Mutations in an antibody Fv against a DUF1244 domain-containing protein

The target was a DUF1244 domain-containing protein from Erythrobacteraceae: MTTNAPDALDQLDDAVAAEAFRRLVRHLRHRHDAQNIELMGLAGFCRNCLADWIRDAGFEGDKLAARELIHGMPMDEWKSTRQAPATEEQLARMEASIAKNRVE

The starting Fv, numbered sequentially along each chain: VH: QVQLQQSGPRLVRPSQTLSLTCAISGDSSSYSLSGVSWIRQSPSRGLEWLGRTYYSKRWKNDYAVSVKSRITVNPDTSRNQFTLQLNSVTPEDTALYYCARSNRVDGDFYLDYWGQGTLVTVSS VL: QSALTQPASVSGSPGQSITISCTGTSSDVEKLIYVSWYQQHPDKAPKVLLYDVSKRASGVSSRFSGSKSGNTASLTISGLQAEDQADYHCSSDTSTDITVFGGGTKLTVL

Modelled complex:
């Protein structure tokens, strides 16, 4: 009999998932030495992606409000105080990594 | 390599609907965060972004305020194509129309590949 | 009414550096947090040069660089070449997820 069990992740209690997500976000704020461009190169997502995901999930603020929520400060402040200029190598790694995000 | 090929009529009468098609081909398919935008260009207004459709959990649309009441941009996933429909056209809609792939991966949307352009004249 | 202001024209000589500005005029433009730049040769479609203020698109020469200060983004072209003669357009998304373009800048290489 064909039945696909739900992914066990879908059964995780919302309160547990929410607490884990908040811990992830705070950890990424603390680890500001890990640049968004480096996260993109490694895993194809970054803090900006998390902000997009909460908007997709129903966050009612606009895109900059979502990004401020995830980064813990306004994006102007983050880009001026935490973000380093991207190197050519980092951009190439990000572009290669993003290509792997395609769902086959 | 990604290529966008446009098609559609070159002459449209006032009050009718302008319809254009954009076909995407190449080794790269659309990314999960990408879509297609439509942009037009005229000597008097320069480049004017009209709208986009993109997939994020579902197909979504963003439209420029100036055309929002008249525009529809739709995917045709069975044909790997995207369409623009602009209703109730007037001579002011005469322009060179482009489609472009909209990419959103780090930062905001940018238009990384553009079609060749279709000159559309709205006239009796 | 353009939310992004560019000079209508700029000029430079081969080998020089030039800068093209793009200024956000207020409402709906997010202080130019995110800016893209496009090059357009006559009778050709635009081609992306930079996105996210300073990130070069694939295959774009390092002679093209971008920066931002306050409400003004800048495209700098170093080592100017004859083929750089083109129209240059800046673009940004608003906080309401629509895209706007500047009026464009014609670069003449003398």
């Amino acid at each position: 009999m064909t039945t696909n069990a739900p992914d066990a992740l879908d059964q995780l209690d919302d309160a547990v998932a929410a607490e884990a997500f908040r811990r992830l976000v705070r950890h990424l704020r603390h680890r500001h030495d890990a640049q968004n461009i480096e996260l993109m190169g490694l895993a194809g997502f970054c803090r900006n992606c998390l902000a997009d995901w909460i908007r997709d999930a129903g966050f009612e603020g606009d895109k900059l409000a979502a990004r401020e929520l995830i980064h813990g400060m306004p994006m102007d402040e983050w880009k001026s105080t935490r973000q380093a200029p991207a190197t050519e190598e980092q951009l190439a790694r990000m572009e290669a990594s993003i290509a792997k995000n395609r769902v086959e | 390599q990604v290529q966008l090929q446009q098609s559609g009529p070159r002459l449209v009468r006032p009050s009718q609907t302008l319809s254009l098609t954009c076909a995407i081909s190449g080794d790269s398919s659309s990314y999960s965060l990408s879509g297609v935008s439509w942009i037009r260009q005229s000597p008097s207004r320069g480049l004017e972004w009209l709208g986009r459709t993109y997939y994020s959990k579902r197909w979504k649309n963003d439209y420029a305020v100036s055309v929002k009441s008249r525009i529809t941009v739709n995917p045709d996933t069975s044909r790997n194509q995207f369409t623009l429909q602009l209703n109730s056209v007037t001579p002011e809609d005469t322009a060179l129309y482009y489609c472009a792939r909209s990419n959103r991966v780090d930062g905001d949307f940018y238009l990384d590949y553009w079609g060749q352009g279709t000159l559309v004249t709205v006239s009796s | 009414q353009s939310a992004l202001t560019q000079p209508a024209s700029v000029s430079g000589s081969p080998g020089q550096s030039i800068t093209i500005s793009c200024t956000g005029t207020s409402s709906d433009v997010e202080k130019l947090i995110y800016v893209s730049w496009y090059q357009q040769h006559p009778d050709k479609a635009p081609k992306v040069l930079l996105y996210d203020v300073s990130k070069r698109a694939s295959g774009v020469s390092s002679r093209f660089s971008g920066s931002k200060s306050g409400n003004t983004a800048s495209l700098t072209i170093s080592g100017l070449q004859a083929e750089d003669q083109a129209d240059y357009h800046c673009s940004s998304d608003t906080s309401t997820d629509i895209t706007v373009f500047g009026g464009g800048t014609k670069l003449t290489v003398l």

Every structure and binding effect described here was computed, not measured.

1. VH aspartate 106 to lysine, together with VL isoleucine 33 to tyrosine, ranked far lower than the starting sequence. VH Asp106 had hydrogen-bonded to target Asn48, while VL Ile33 lay against target Leu64 and Asp76 and made a backbone hydrogen bond to Lys79. The mutant could not be placed reliably, so the charge reversal, the bulkier ring or both may have been responsible.

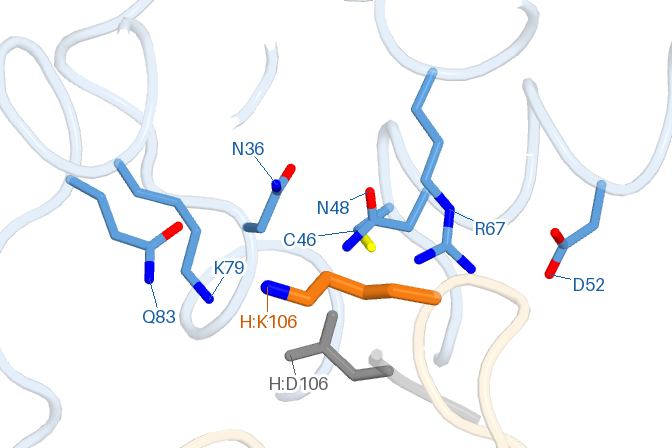
VH aspartate 106 to lysine, overlaid on the parent pose near target Asn48 and Gln83, with the old side chain gray, the new one orange and target residues blue. Dashes in these pictures mark polar contacts in a single prediction; the discussion ignores those that don't recur across predictions.

2. VH arginine 104 to threonine, with VH aspartate 106 to lysine, came out behind in the prediction. These CDR-H3 mutations removed the partners of target Asp52, in a salt bridge, and Asn48, in a hydrogen bond. The pose was again uncertain. VH Lys106 was the common suspect, but it was never tested alone.

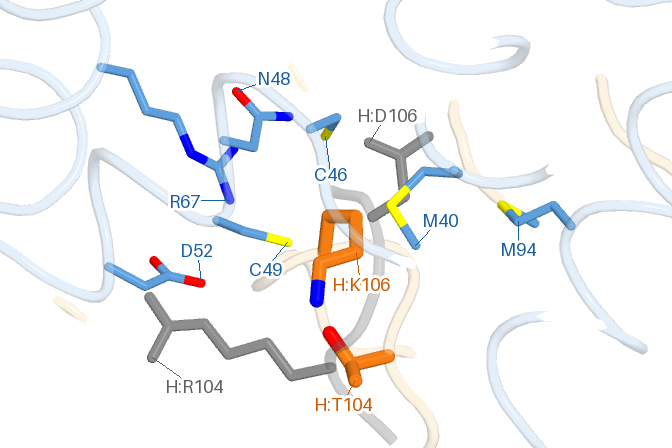
VH arginine 104 to threonine and aspartate 106 to lysine, near target Asn48, Asp52 and Arg67.

3. VH tyrosine 31 to leucine improved predicted binding, and this mutant became the parent sequence. Neither residue at this CDR-H1 position kept in touch with the target, so the effect seemed indirect. The pose shifted, bringing VH Tyr55 to target Arg102, VH Asp106 to target Gln83 and VL Ile33 against target Lys79. Other contacts disappeared, including the hydrogen bond from VH Ser56 to target Asp56.

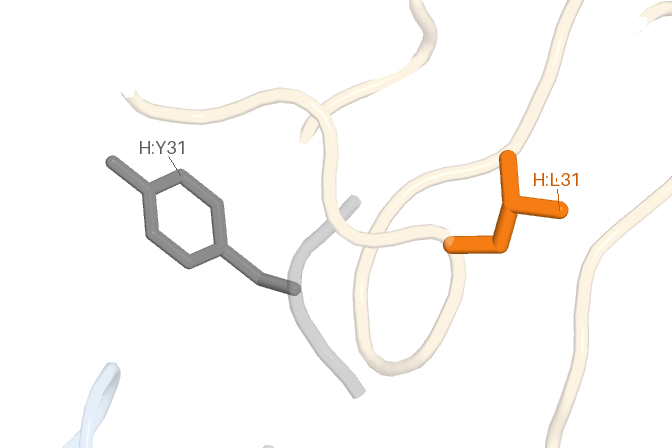
VH tyrosine 31 to leucine, with the old binder overlaid on the new pose and no target residue close enough to draw.

4. VH lysine 60 to leucine was predicted to weaken binding greatly. The CDR-H2 lysine had formed a salt bridge with target Asp56, whereas leucine found no lasting partner. The hydrogen bond from VH Asp106 to target Gln83 also went. Losing the positive charge beside the target's carboxylate was the likely cost.

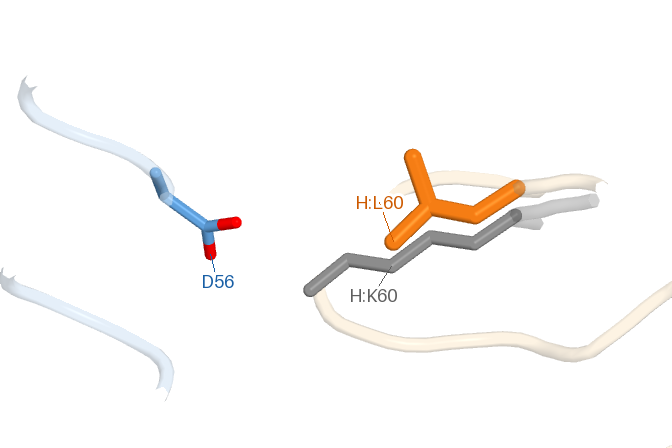
VH lysine 60 to leucine, beside target Asp56.

5. VL isoleucine 33 to tryptophan ranked lower. In CDR-L1, isoleucine had nestled against target Leu64, Asp76 and Lys79. Tryptophan lay against target Lys63, Leu64 and Arg67 instead, giving up the backbone hydrogen bond to Lys79, and VH contacts with target Arg102 and Gln83 were lost. The large ring probably fitted this site poorly.

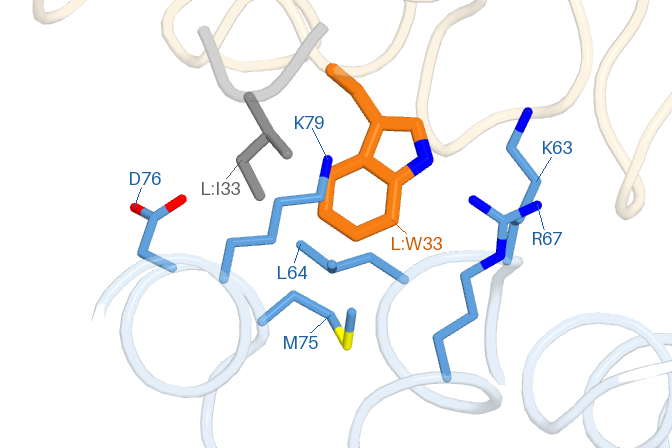
VL isoleucine 33 to tryptophan, among target Lys63, Leu64, Arg67, Asp76 and Lys79.

6. VH serine 32 to tyrosine left predicted binding essentially unchanged and was not kept. The CDR-H1 serine had only grazed target Ala99 and Arg102. Tyrosine rested more fully on Arg102, but VL Ile33 lost its packing with target Lys79, which may have cancelled any gain.

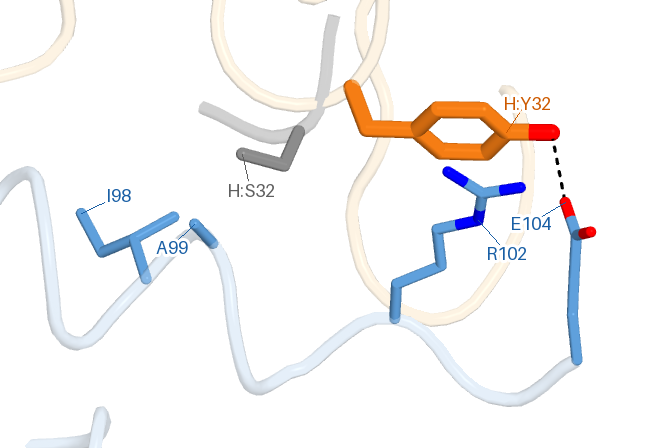
VH serine 32 to tyrosine, near target Ala99 and Arg102.

7. With VH arginine 58 to histidine and VH glycine 107 to aspartate, predicted binding was reduced. Histidine lost the arginine's faint contact with target Asp56. Glycine's backbone had hydrogen-bonded to target Arg67, while aspartate merely brushed target Lys79 and Gln83. A side chain here may have disturbed CDR-H3, although the two mutations were not separated.

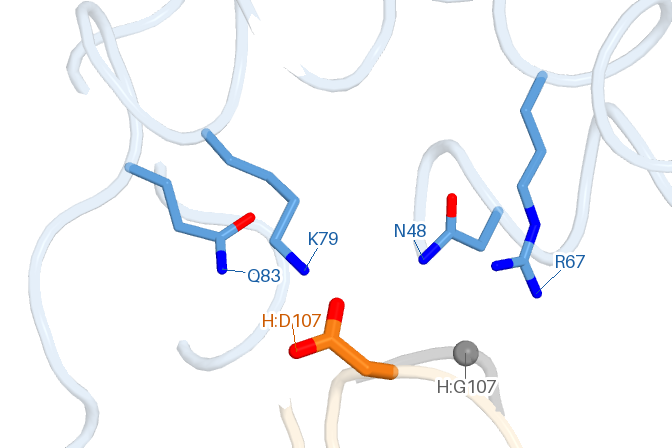
VH glycine 107 to aspartate, near target Arg67, Lys79 and Gln83.

8. VH leucine 31 to tyrosine, with VH lysine 57 to phenylalanine, came out ahead in the prediction and became the parent sequence. VH residue 31 still stayed clear of the target. In CDR-H2, Lys57 had lacked a stable partner, but Phe57 settled against target Phe45, Cys49, Trp53 and Asn101, a largely hydrophobic patch suited to an aromatic ring. Because VH Tyr31 was restored, Phe57 was the only difference from the starting sequence and accounted for the gain over it.

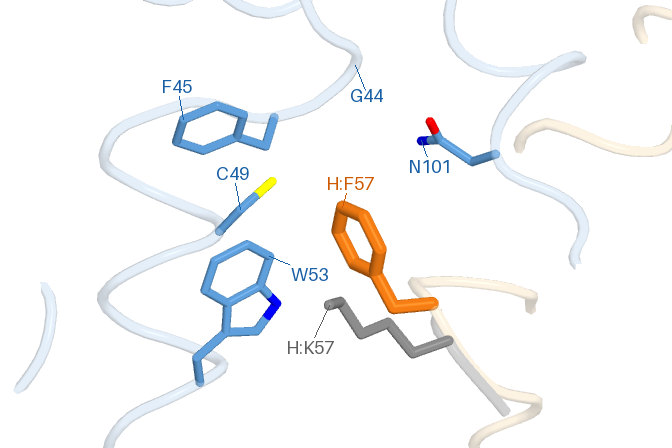
VH lysine 57 to phenylalanine, near target Phe45, Cys49, Trp53 and Asn101.

9. The mutant carrying VH asparagine 103 to lysine and VH arginine 104 to isoleucine was predicted to bind more tightly, and became the parent sequence. VH Lys103 formed a salt bridge with target Glu95, where asparagine had made no regular contact. VH Arg104 had paired with target Asp52 but also sat near the positive Arg67; isoleucine only skimmed target Met94. The new ion pair, relief of repulsion or both could explain the gain, which came despite losing the bridge from VH Lys60 to target Asp56.

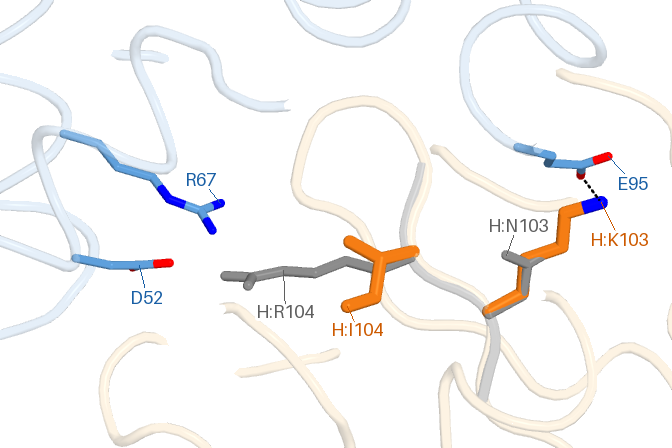
VH asparagine 103 to lysine and arginine 104 to isoleucine, with target Asp52, Arg67 and Glu95.

10. VH isoleucine 104 to leucine ranked level with the parent sequence, which was retained. Both isomers made only glancing contact with target Met94, so branching seemed to matter little. New packing between VH Leu33 and target Ile98 brought no evident benefit.

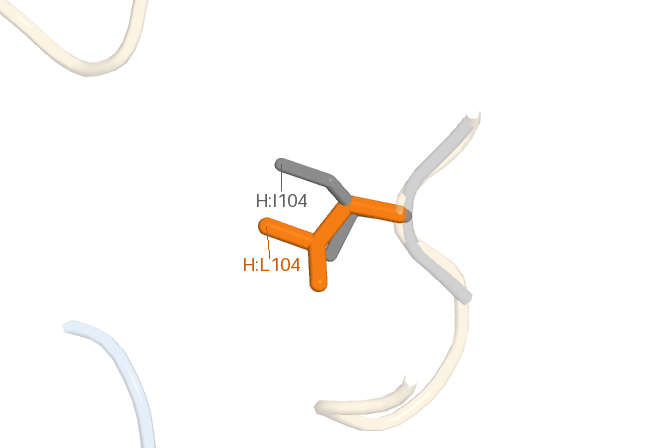
VH isoleucine 104 to leucine, with no target residue near enough to draw.

11. VL serine 95 to alanine made no real difference to predicted binding and was not carried forward. This CDR-L3 position lost its hydrogen bond to target Asp62, kept its backbone-to-backbone bond with target Lys63 and gained packing against target Leu64. The hydroxyl appeared dispensable, or the packing compensated for it.

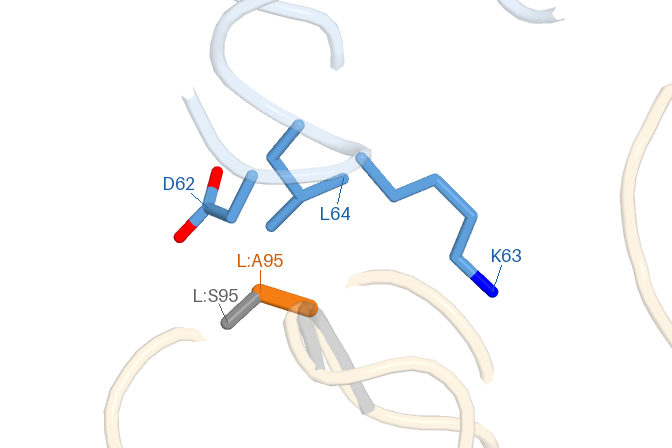
VL serine 95 to alanine, beside target Asp62, Lys63 and Leu64.

12. VH aspartate 106 to tyrosine, plus VL aspartate 97 to tryptophan, came out far behind in the prediction. Tyrosine traded contact with target Gln83 for Asn36, Ile37 and a backbone hydrogen bond to Asn48. In CDR-L3, tryptophan replaced a salt bridge to target Arg55 with packing against Arg55, Asp62 and Lys63. The links from VL Lys68 to target Asp76 and VL Thr94 to target Lys63 also broke. Disruption of this polar VL network was a plausible cause, though neither mutation was tested alone.

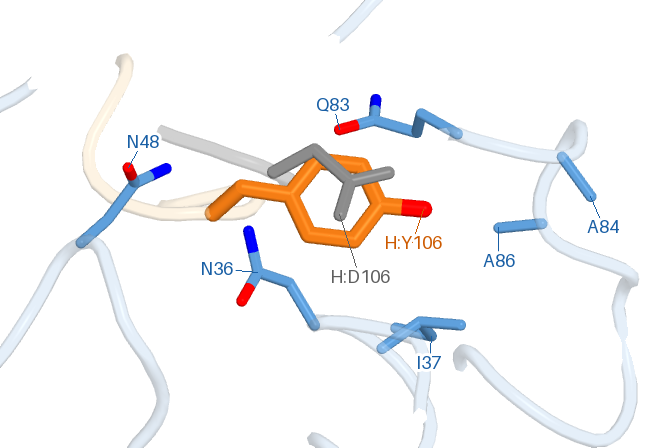
VH aspartate 106 to tyrosine, near target Asn36, Ile37, Asn48 and Gln83.

13. VH phenylalanine 57 to arginine gave a mutant predicted to bind more weakly. Arginine still leaned on target Trp53 and added a salt bridge to Asp56, but let go of Phe45 and Cys49. An ion pair apparently could not replace coverage of the hydrophobic patch.

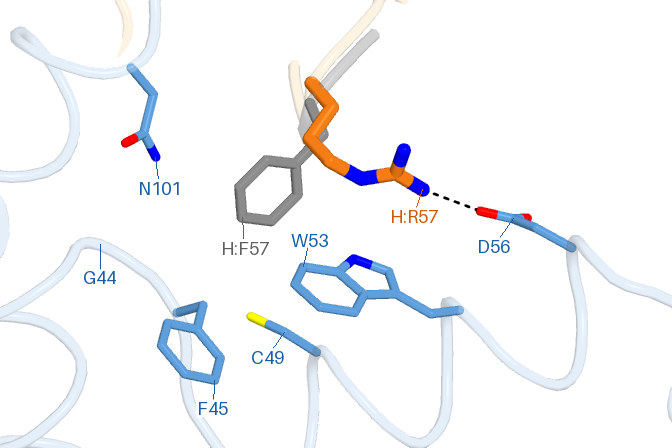
VH phenylalanine 57 to arginine, near target Phe45, Cys49, Trp53 and Asp56.

14. After VH aspartate 106 to leucine, predicted binding was about the same, and the parent sequence stayed. Leucine left target Gln83 for Asn36, Ile37 and a backbone hydrogen bond to Asn48, much as tyrosine had. A negative charge therefore seemed unnecessary here, which cast more suspicion on VL Trp97 in mutant 12 without proving the case.

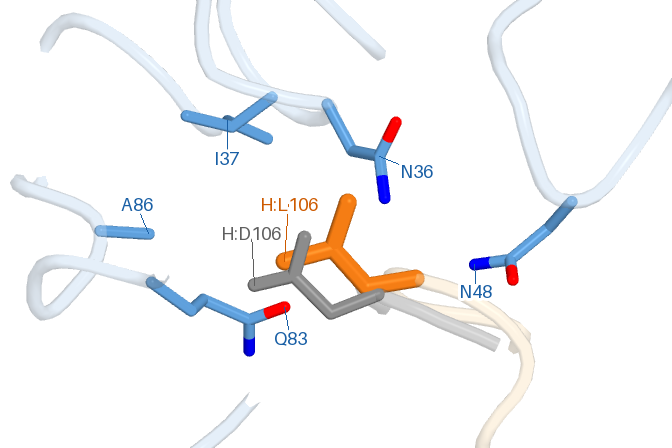
VH aspartate 106 to leucine, near target Asn36, Ile37, Asn48 and Gln83.

15. VH leucine 33 to isoleucine, with VH arginine 58 to methionine, ranked alongside the parent sequence and was not adopted. Isoleucine rested against target Ile98, whereas leucine had just reached target Arg102. Methionine gave up the arginine's salt bridge to target Asp56, but VH Lys60 resumed that pairing, perhaps covering the loss.

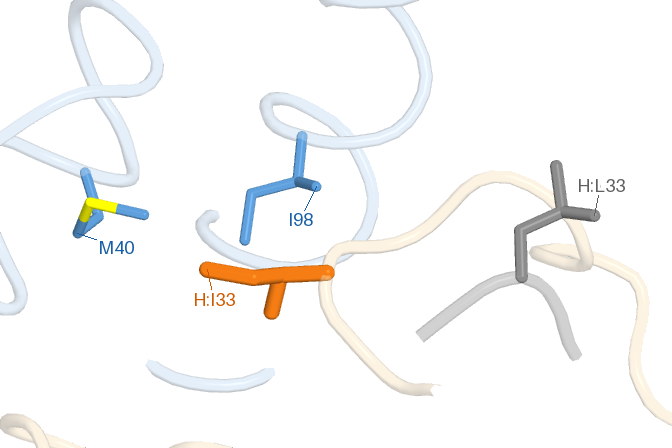
VH leucine 33 to isoleucine, with the old binder overlaid on the new pose, near target Met40 and Ile98.

The best design overall was mutant 9, which ranked far higher than the start and had a confidently predicted interface. It carried VH lysine 57 to phenylalanine, asparagine 103 to lysine and arginine 104 to isoleucine.

Its sequence: VH: QVQLQQSGPRLVRPSQTLSLTCAISGDSSSYSLSGVSWIRQSPSRGLEWLGRTYYSFRWKNDYAVSVKSRITVNPDTSRNQFTLQLNSVTPEDTALYYCARSKIVDGDFYLDYWGQGTLVTVSS VL: QSALTQPASVSGSPGQSITISCTGTSSDVEKLIYVSWYQQHPDKAPKVLLYDVSKRASGVSSRFSGSKSGNTASLTISGLQAEDQADYHCSSDTSTDITVFGGGTKLTVL

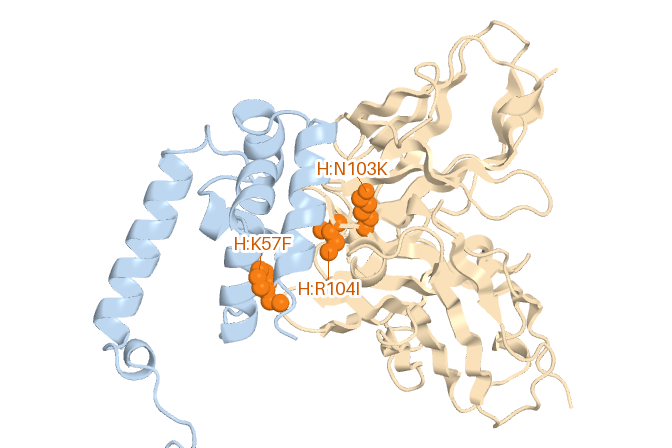
The final complex, with the target pale blue, the binder pale orange and side chains that differ from the start as orange spheres.

On VH, the predictions favored phenylalanine at 57, covering target Phe45, Cys49 and Trp53, and a positive partner for target Asp56, supplied by Arg58 or Lys60 depending on the background. In CDR-H3 they favored Lys103 facing target Glu95, combined with an aliphatic residue at 104, while Gly107 kept its backbone bond to target Arg67.

On VL, they favored isoleucine at 33 against target Leu64 and Asp76. The best design also held salt bridges from VL Asp52, Lys68, Asp93 and Asp97 to target Lys79, Asp76, Lys63 and Arg55, respectively, although none was tested in isolation.

The predictions disfavored arginine at VH 57, tryptophan at VL 33 and leaving target Asp56 unpaired. VH Lys106, VH Asp107, VL Tyr33 and VL Trp97 also looked worth avoiding, on the weaker evidence of double mutants. Extra packing at VH 32, VH 106 or VL 95 brought no predicted advantage.